# Fitting a minibinder to a thioesterase domain

The starting design is a 93-residue minibinder that lays its third and fourth helices against a thioesterase domain-containing protein from candidate division Zixibacteria. However plausible, the structures and binding effects described here are computed, not measured.

Target sequence: MKAPNYPSDWKEVKAYRNCFVCGEDNKDGLQVKFYSDGKVARAEFVPTEKVSGYKNIFHGGVMAALLDEVMIKTVIANDWVAVTTRMSLSYKRPAKVGEKILFRGEIVESKKKIVRTKGEARNDEGELLAEATGDFFIVEGELKQKLSESLER

Starting design: QILEREELLKILEKYAQDEDLAARKVAEETIKYAKSQGEVELEGVWKTIGLVASELLYNYMMLGDTKYVKNFRWLYLVDDLMDEIDELAKRQQ

Predicted starting complex, target first:
Amino acid sequence: MKAPNYPSDWKEVKAYRNCFVCGEDNKDGLQVKFYSDGKVARAEFVPTEKVSGYKNIFHGGVMAALLDEVMIKTVIANDWVAVTTRMSLSYKRPAKVGEKILFRGEIVESKKKIVRTKGEARNDEGELLAEATGDFFIVEGELKQKLSESLER
Amino acid sequence: QILEREELLKILEKYAQDEDLAARKVAEETIKYAKSQGEVELEGVWKTIGLVASELLYNYMMLGDTKYVKNFRWLYLVDDLMDEIDELAKRQQ
Repeated sequence: MKAPNYPSDWKEVKAYRNCFVCGEDNKDGLQVKFYSDGKVARAEFVPTEKVSGYKNIFHGGVMAALLDEVMIKTVIANDWVAVTTRMSLSYKRPAKVGEKILFRGEIVESKKKIVRTKGEARNDEGELLAEATGDFFIVEGELKQKLSESLER
Repeated sequence: QILEREELLKILEKYAQDEDLAARKVAEETIKYAKSQGEVELEGVWKTIGLVASELLYNYMMLGDTKYVKNFRWLYLVDDLMDEIDELAKRQQ
């Protein structure tokens, strides 16, 4: 799905082919699309019962996966290939099945090889559901080539 | 930009004495590179550091090699090393 509510300079961020969160070939995954302007990344997700934890409550681990993804999408949007070195997560409010969740990731500091990011998940009413920070190390050489096999042909 | 070799080596030698084996390996390989060059270019130093760090990560993540790498914490040392080299480059201008 394109980003009809984003400025024209926002682009859909590349997806890993079989990623649990964004992979279009992963039929058991979430298949979420991400959009970015190179500093901020965004996505929307509406949990179904398949990703519930307690009845009608969105699974906290799946929330974590989406926060991780929206943060690394800021990195991927700059055509960098990276590995996650650290992630911290705080849950603020339960997210409900059927509730539209707005994910936002943002680069907060870009050093030489480490990109530091923050992520947020908010409901459609603007309430903060969870927040995260993530650090990513930009890789090169054979590792970059190997990991890039995951992006597509 | 050409870096003053002896100033670069002072920075690298500090990291070559770090207790972390991966950080030491990165510094040691970069010292070898720096000594092998007629003139030491900043971009060549950065590329060497990045490639050596990425090779160590490849061996750890893809081949299960734990000789140098035990975790990801040393990557922050590599990032600090590159910052110090950037500061050297700025002082020379």

On helix 3, Leu57 and Tyr58 meet the target around Phe137 and Leu143. On helix 4, Phe72 and Tyr76 rest on the target's sheet at Thr85, while Asp79 and its acidic neighbors face a target loop of three lysines, Lys111 to Lys113. All replacements are in the binder, and each mutant is built on, and compared with, the running best.

## 1. Positions 53, 79 and 86

What happens if we change alanine 53 to leucine and aspartates 79 and 86 to glutamate?

Prediction: The mutant is computed to be strongly unfavorable. Glu79 still pairs with target Lys111 but loses aspartate's hydrogen bonds to the backbone of Lys112, Lys113 and Ile114, suggesting that length matters alongside charge. Leu53 and Glu86 also lose contact.

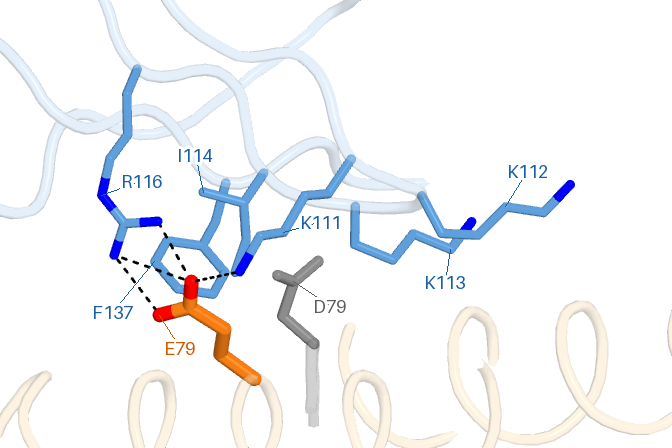
Aspartate 79 to glutamate near target Lys111 to Ile114 and Arg116, with the old side chain gray, the new orange and target residues blue. Throughout, dashed lines are the polar contacts of just the one model drawn; a bond that most other predictions lack is treated as absent in the text.

## 2. Positions 53, 58 and 72

What about alanine 53 to valine, tyrosine 58 to glutamine and phenylalanine 72 to tyrosine?

Prediction: These are predicted to impair binding severely. Val53 and Tyr72 keep their partners, but Gln58 gives up target Glu142 and Leu143, holding only Lys146. Losing the broad ring may be the cost.

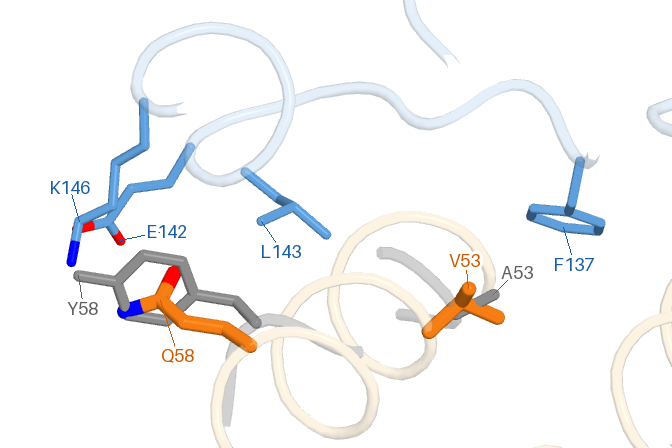
Tyrosine 58 to glutamine and alanine 53 to valine, with target Phe137, Glu142, Leu143 and Lys146.

## 3. Positions 57 and 72

How do leucine 57 to glutamine and phenylalanine 72 to tryptophan fare?

Prediction: The pair is computed to be highly unfavorable. Trp72 stays on target Thr85, but Gln57 loses target Phe137, as does the binder's Val78. A polar amide probably suits this greasy patch poorly.

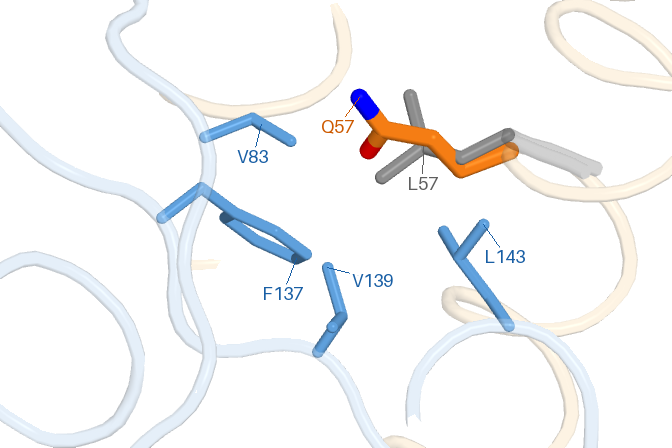
Leucine 57 to glutamine beside target Phe137 and Leu143.

## 4. Positions 58, 61 and 79

What follows from tyrosine 58 to tryptophan, methionine 61 to serine and aspartate 79 to histidine?

Prediction: Binding is predicted to be greatly impaired. The original residues touch the target's helix, Val83 and lysine loop, respectively. The mutant cannot be placed reliably, so its contacts offer no explanation.

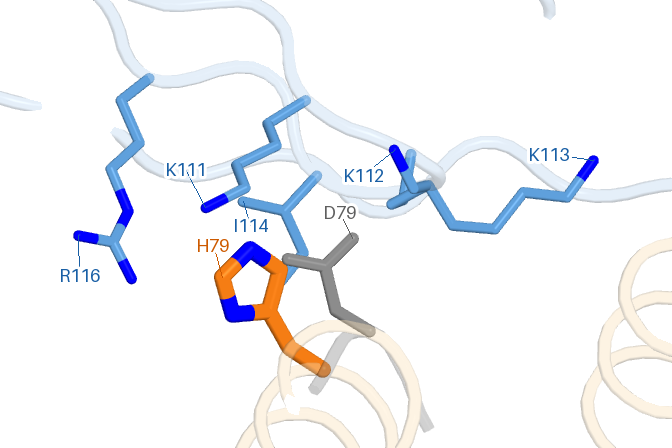
Aspartate 79 to histidine, with target Lys111 to Ile114.

## 5. Positions 46 and 83

What do you expect of tryptophan 46 to phenylalanine with aspartate 83 to glutamate?

Prediction: This mutant is predicted to improve binding and becomes the running best. Phe46 retains the contact with target Lys112. Glu83 trades a salt bridge to target Lys111 for packing against Lys112 and a hydrogen bond to its backbone, perhaps thanks to its longer reach.

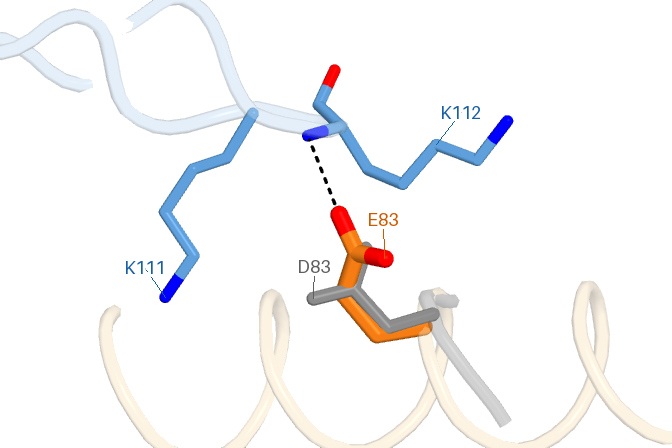
Aspartate 83 to glutamate beside target Lys111 and Lys112.

## 6. Positions 4, 44 and 58

And glutamate 4 to asparagine, glycine 44 to serine and tyrosine 58 to phenylalanine?

Prediction: Computed binding is essentially unchanged, and the running best stays. Positions 4 and 44 make no lasting contact. Phe58 keeps target Glu142, Leu143 and Lys146, so tyrosine's hydroxyl appears dispensable.

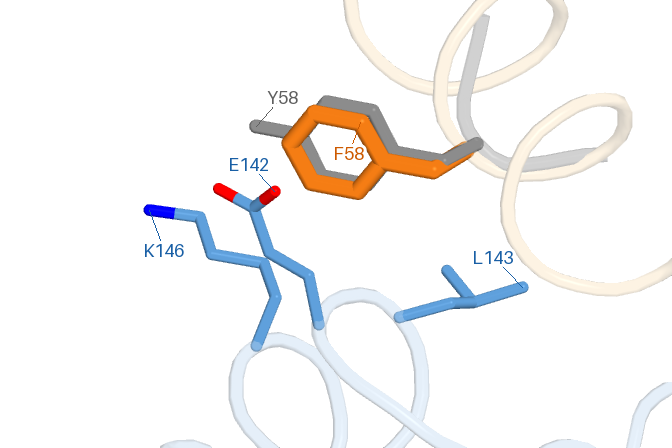
Tyrosine 58 to phenylalanine, with target Glu142, Leu143 and Lys146.

## 7. Positions 50, 62 and 73

What comes of glycine 50 to serine, methionine 62 to phenylalanine and arginine 73 to glutamate?

Prediction: Together they are computed to be favorable, and all are carried forward. Ser50 gains a hydrogen bond to target Lys113. Phe62 covers target Leu143, Lys146 and Leu147, as methionine does. Glu73 forms a salt bridge with target Arg86, which arginine would tend to repel. Any of these could contribute.

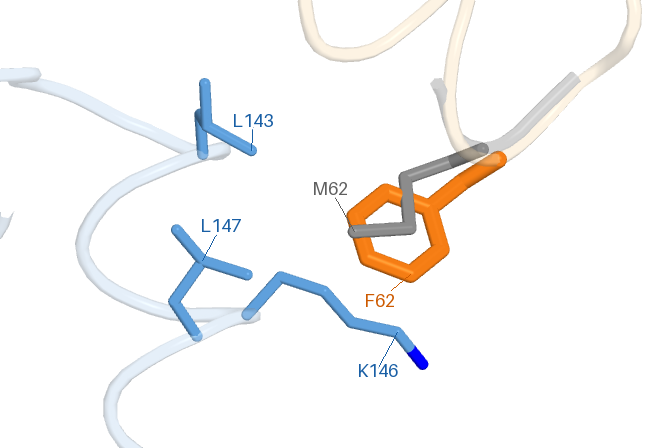
Methionine 62 to phenylalanine beside target Leu143, Lys146 and Leu147.

## 8. Positions 35, 37 and 86

What if we change lysine 35, glutamine 37 and aspartate 86 all to glutamate?

Prediction: The computed effect is about neutral, so none is kept. Positions 35 and 37 do not engage the target, and Glu86 preserves the salt bridge to target Lys112, though not the packing.

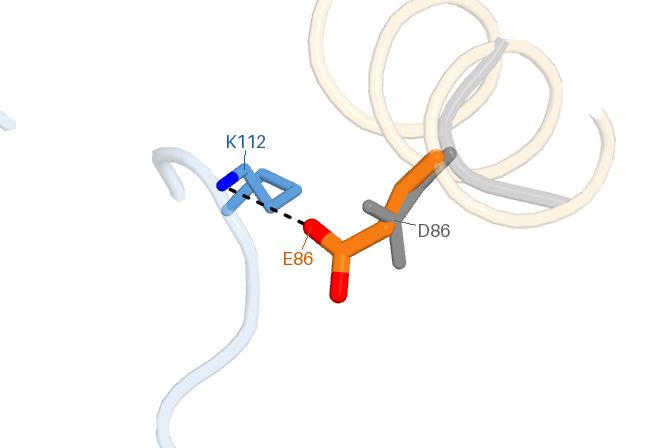
Aspartate 86 to glutamate near target Lys112.

## 9. Positions 79 and 82

How about aspartate 79 to tryptophan with methionine 82 to aspartate?

Prediction: The replacements are predicted to impair binding. Trp79 lies against target Ile114 and Arg116 but forfeits the backbone hydrogen bonds and the Lys111 salt bridge. New contacts, including Asp82 pairing with target Lys113, apparently fall short of compensating.

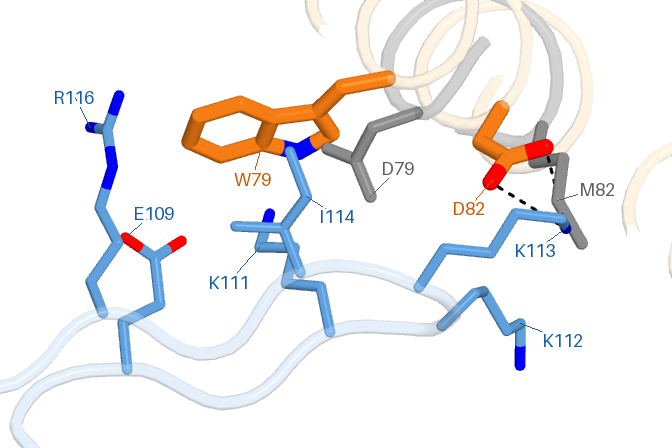
Aspartate 79 to tryptophan and methionine 82 to aspartate, with target Lys111 to Ile114 and Arg116.

## 10. Positions 62 and 82

Where do phenylalanine 62 to methionine and methionine 82 to isoleucine take us?

Prediction: The result is computed to be very unfavorable. Met62 loses target Leu143. Ile82 keeps target Lys112 and Lys113, but the binder's Asp79 loses its hydrogen bond to Lys112, possibly because a branched neighbor disturbs the fit.

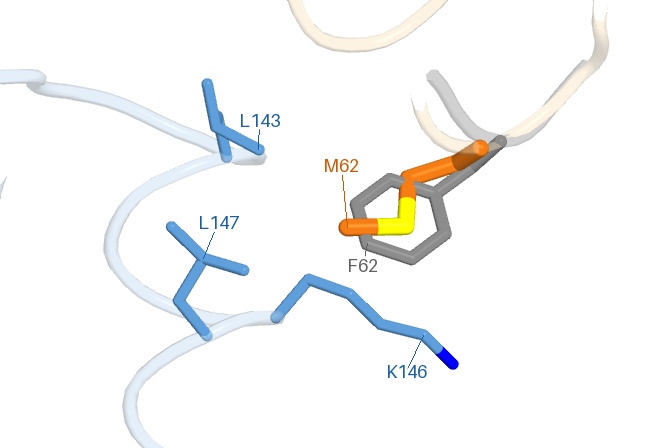
Phenylalanine 62 to methionine, with target Leu143, Lys146 and Leu147.

## 11. Positions 75 and 83

What do leucine 75 to isoleucine and glutamate 83 to arginine do?

Prediction: They are predicted to impair binding sharply. Ile75 keeps its partners and adds target Ile114. Arg83, however, leaves target Lys112, and the binder's Asp79 loses hydrogen bonds to the loop. The lysines plausibly repel the added positive charge.

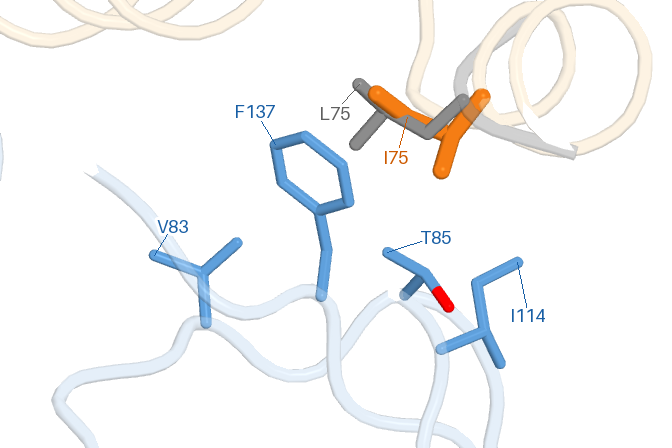
Leucine 75 to isoleucine among target Thr85, Ile114 and Phe137.

## 12. Positions 54, 57 and 62

How would you judge serine 54 to asparagine, leucine 57 to alanine and phenylalanine 62 to leucine?

Prediction: This set is computed to be strongly unfavorable. Asn54 maintains the hydrogen bond to target Glu140, but Ala57 loses target Phe137 and only grazes Leu143, while Leu62 loses target Leu147. Smaller side chains probably leave this surface poorly covered.

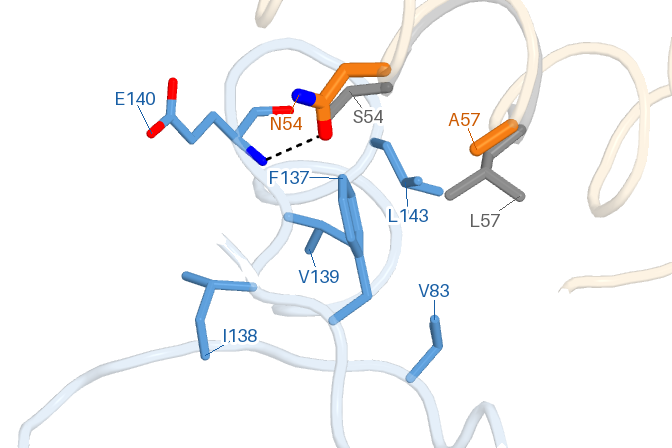
Serine 54 to asparagine and leucine 57 to alanine, with target Phe137, Glu140 and Leu143.

## 13. Positions 72 and 79

What if phenylalanine 72 to threonine accompanies aspartate 79 to tryptophan?

Prediction: A large impairment of binding is predicted. Thr72 no longer reaches target Thr85, and Trp79 again exchanges polar bonds to the loop for packing on the sheet. Both losses may count.

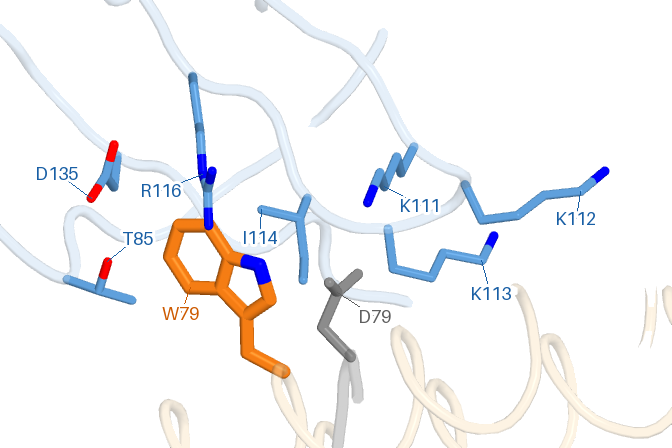
Aspartate 79 to tryptophan near target Ile114, Arg116 and Asp135.

## 14. Positions 57, 73 and 86

What about leucine 57 to alanine, glutamate 73 to tyrosine and aspartate 86 to tyrosine?

Prediction: The combination is computed to be highly unfavorable. Ala57 again loses target Phe137, and the uncharged tyrosines cannot sustain the salt bridges to target Arg86 and Lys112.

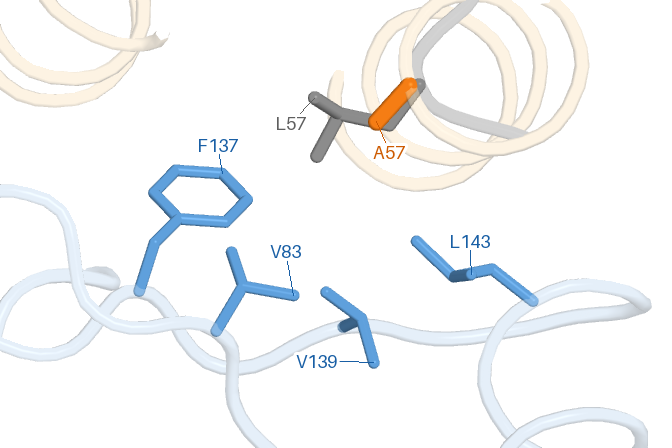
Leucine 57 to alanine, with target Phe137 and Leu143.

## 15. Positions 72, 73 and 75

How do phenylalanine 72 to leucine, glutamate 73 to leucine and leucine 75 to isoleucine fare?

Prediction: Binding is predicted to be severely impaired. Leu72 and Ile75 still touch the sheet, but Leu73 loses the bridge to target Arg86. The binder's Met61 and Val78 also lose packing, hinting at a shifted fit.

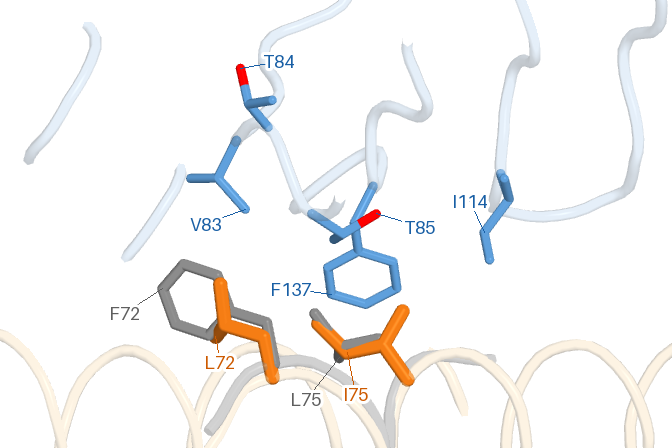
Leucine 75 to isoleucine and phenylalanine 72 to leucine, with target Thr85, Ile114 and Phe137.

## 16. Positions 72, 79 and 80

What follows from phenylalanine 72 to glutamine, aspartate 79 to leucine and aspartate 80 to glutamate?

Prediction: The mutant is computed to be very unfavorable. Gln72 swaps packing on target Thr85 for a hydrogen bond to the Thr84 backbone, and Glu80 finds no steady partner. Leu79 retains only target Ile114, since a hydrocarbon side chain cannot accept the loop's hydrogen bonds.

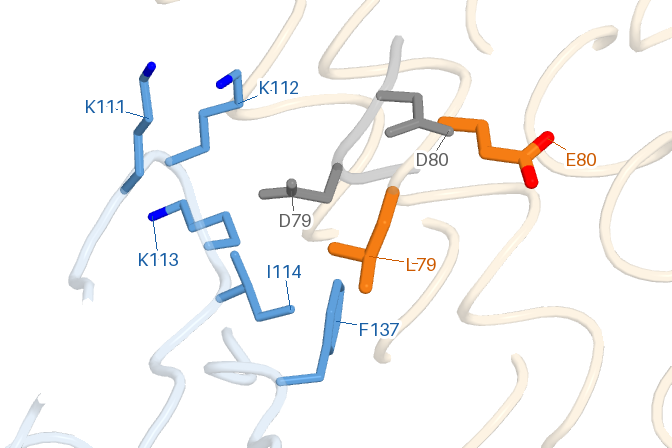
Aspartate 79 to leucine and aspartate 80 to glutamate, with target Lys111 to Ile114.

## What does this target want?

The overall best is mutant 7, predicted to bind far better than the start. It carries Phe46 and Glu83 from mutant 5, plus Ser50, Phe62 and Glu73.

Final design: QILEREELLKILEKYAQDEDLAARKVAEETIKYAKSQGEVELEGVFKTISLVASELLYNYMFLGDTKYVKNFEWLYLVDDLMEEIDELAKRQQ

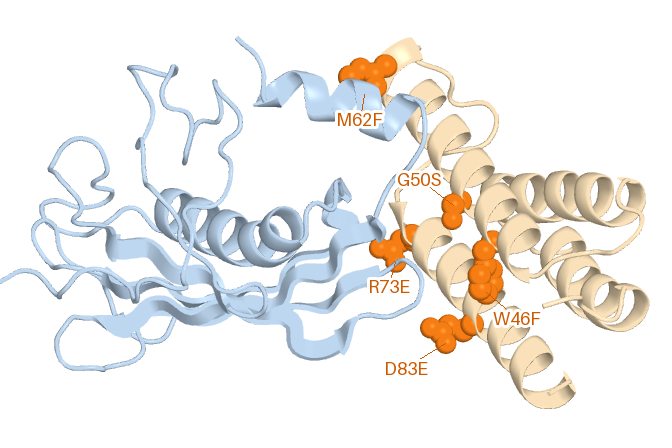
The final complex, with the target pale blue, the binder pale orange and side chains that differ from the start as orange spheres.

At the target's lysine loop, the predictions favor acids: aspartate at binder position 79, glutamate at 83 and either at 86. Asp79 looks central, as every mutant replacing it fares worse, although none changes it alone. Glu73 supplies a further acid opposite target Arg86, and Ser50 a hydrogen bond to target Lys113.

Over target Phe137, Leu143 and Leu147, they favor substantial hydrophobic side chains: leucine at 57, tyrosine or phenylalanine at 58, and phenylalanine at 62. On the sheet, the best design keeps its Phe72, Leu75 and Tyr76, the last hydrogen-bonding to target Thr85 and Asp135.

The predictions argue against small or polar residues at 57, positive charge at 83, and giving up Asp79 or Glu73. Because the replacements come in groups, each preference remains an inference.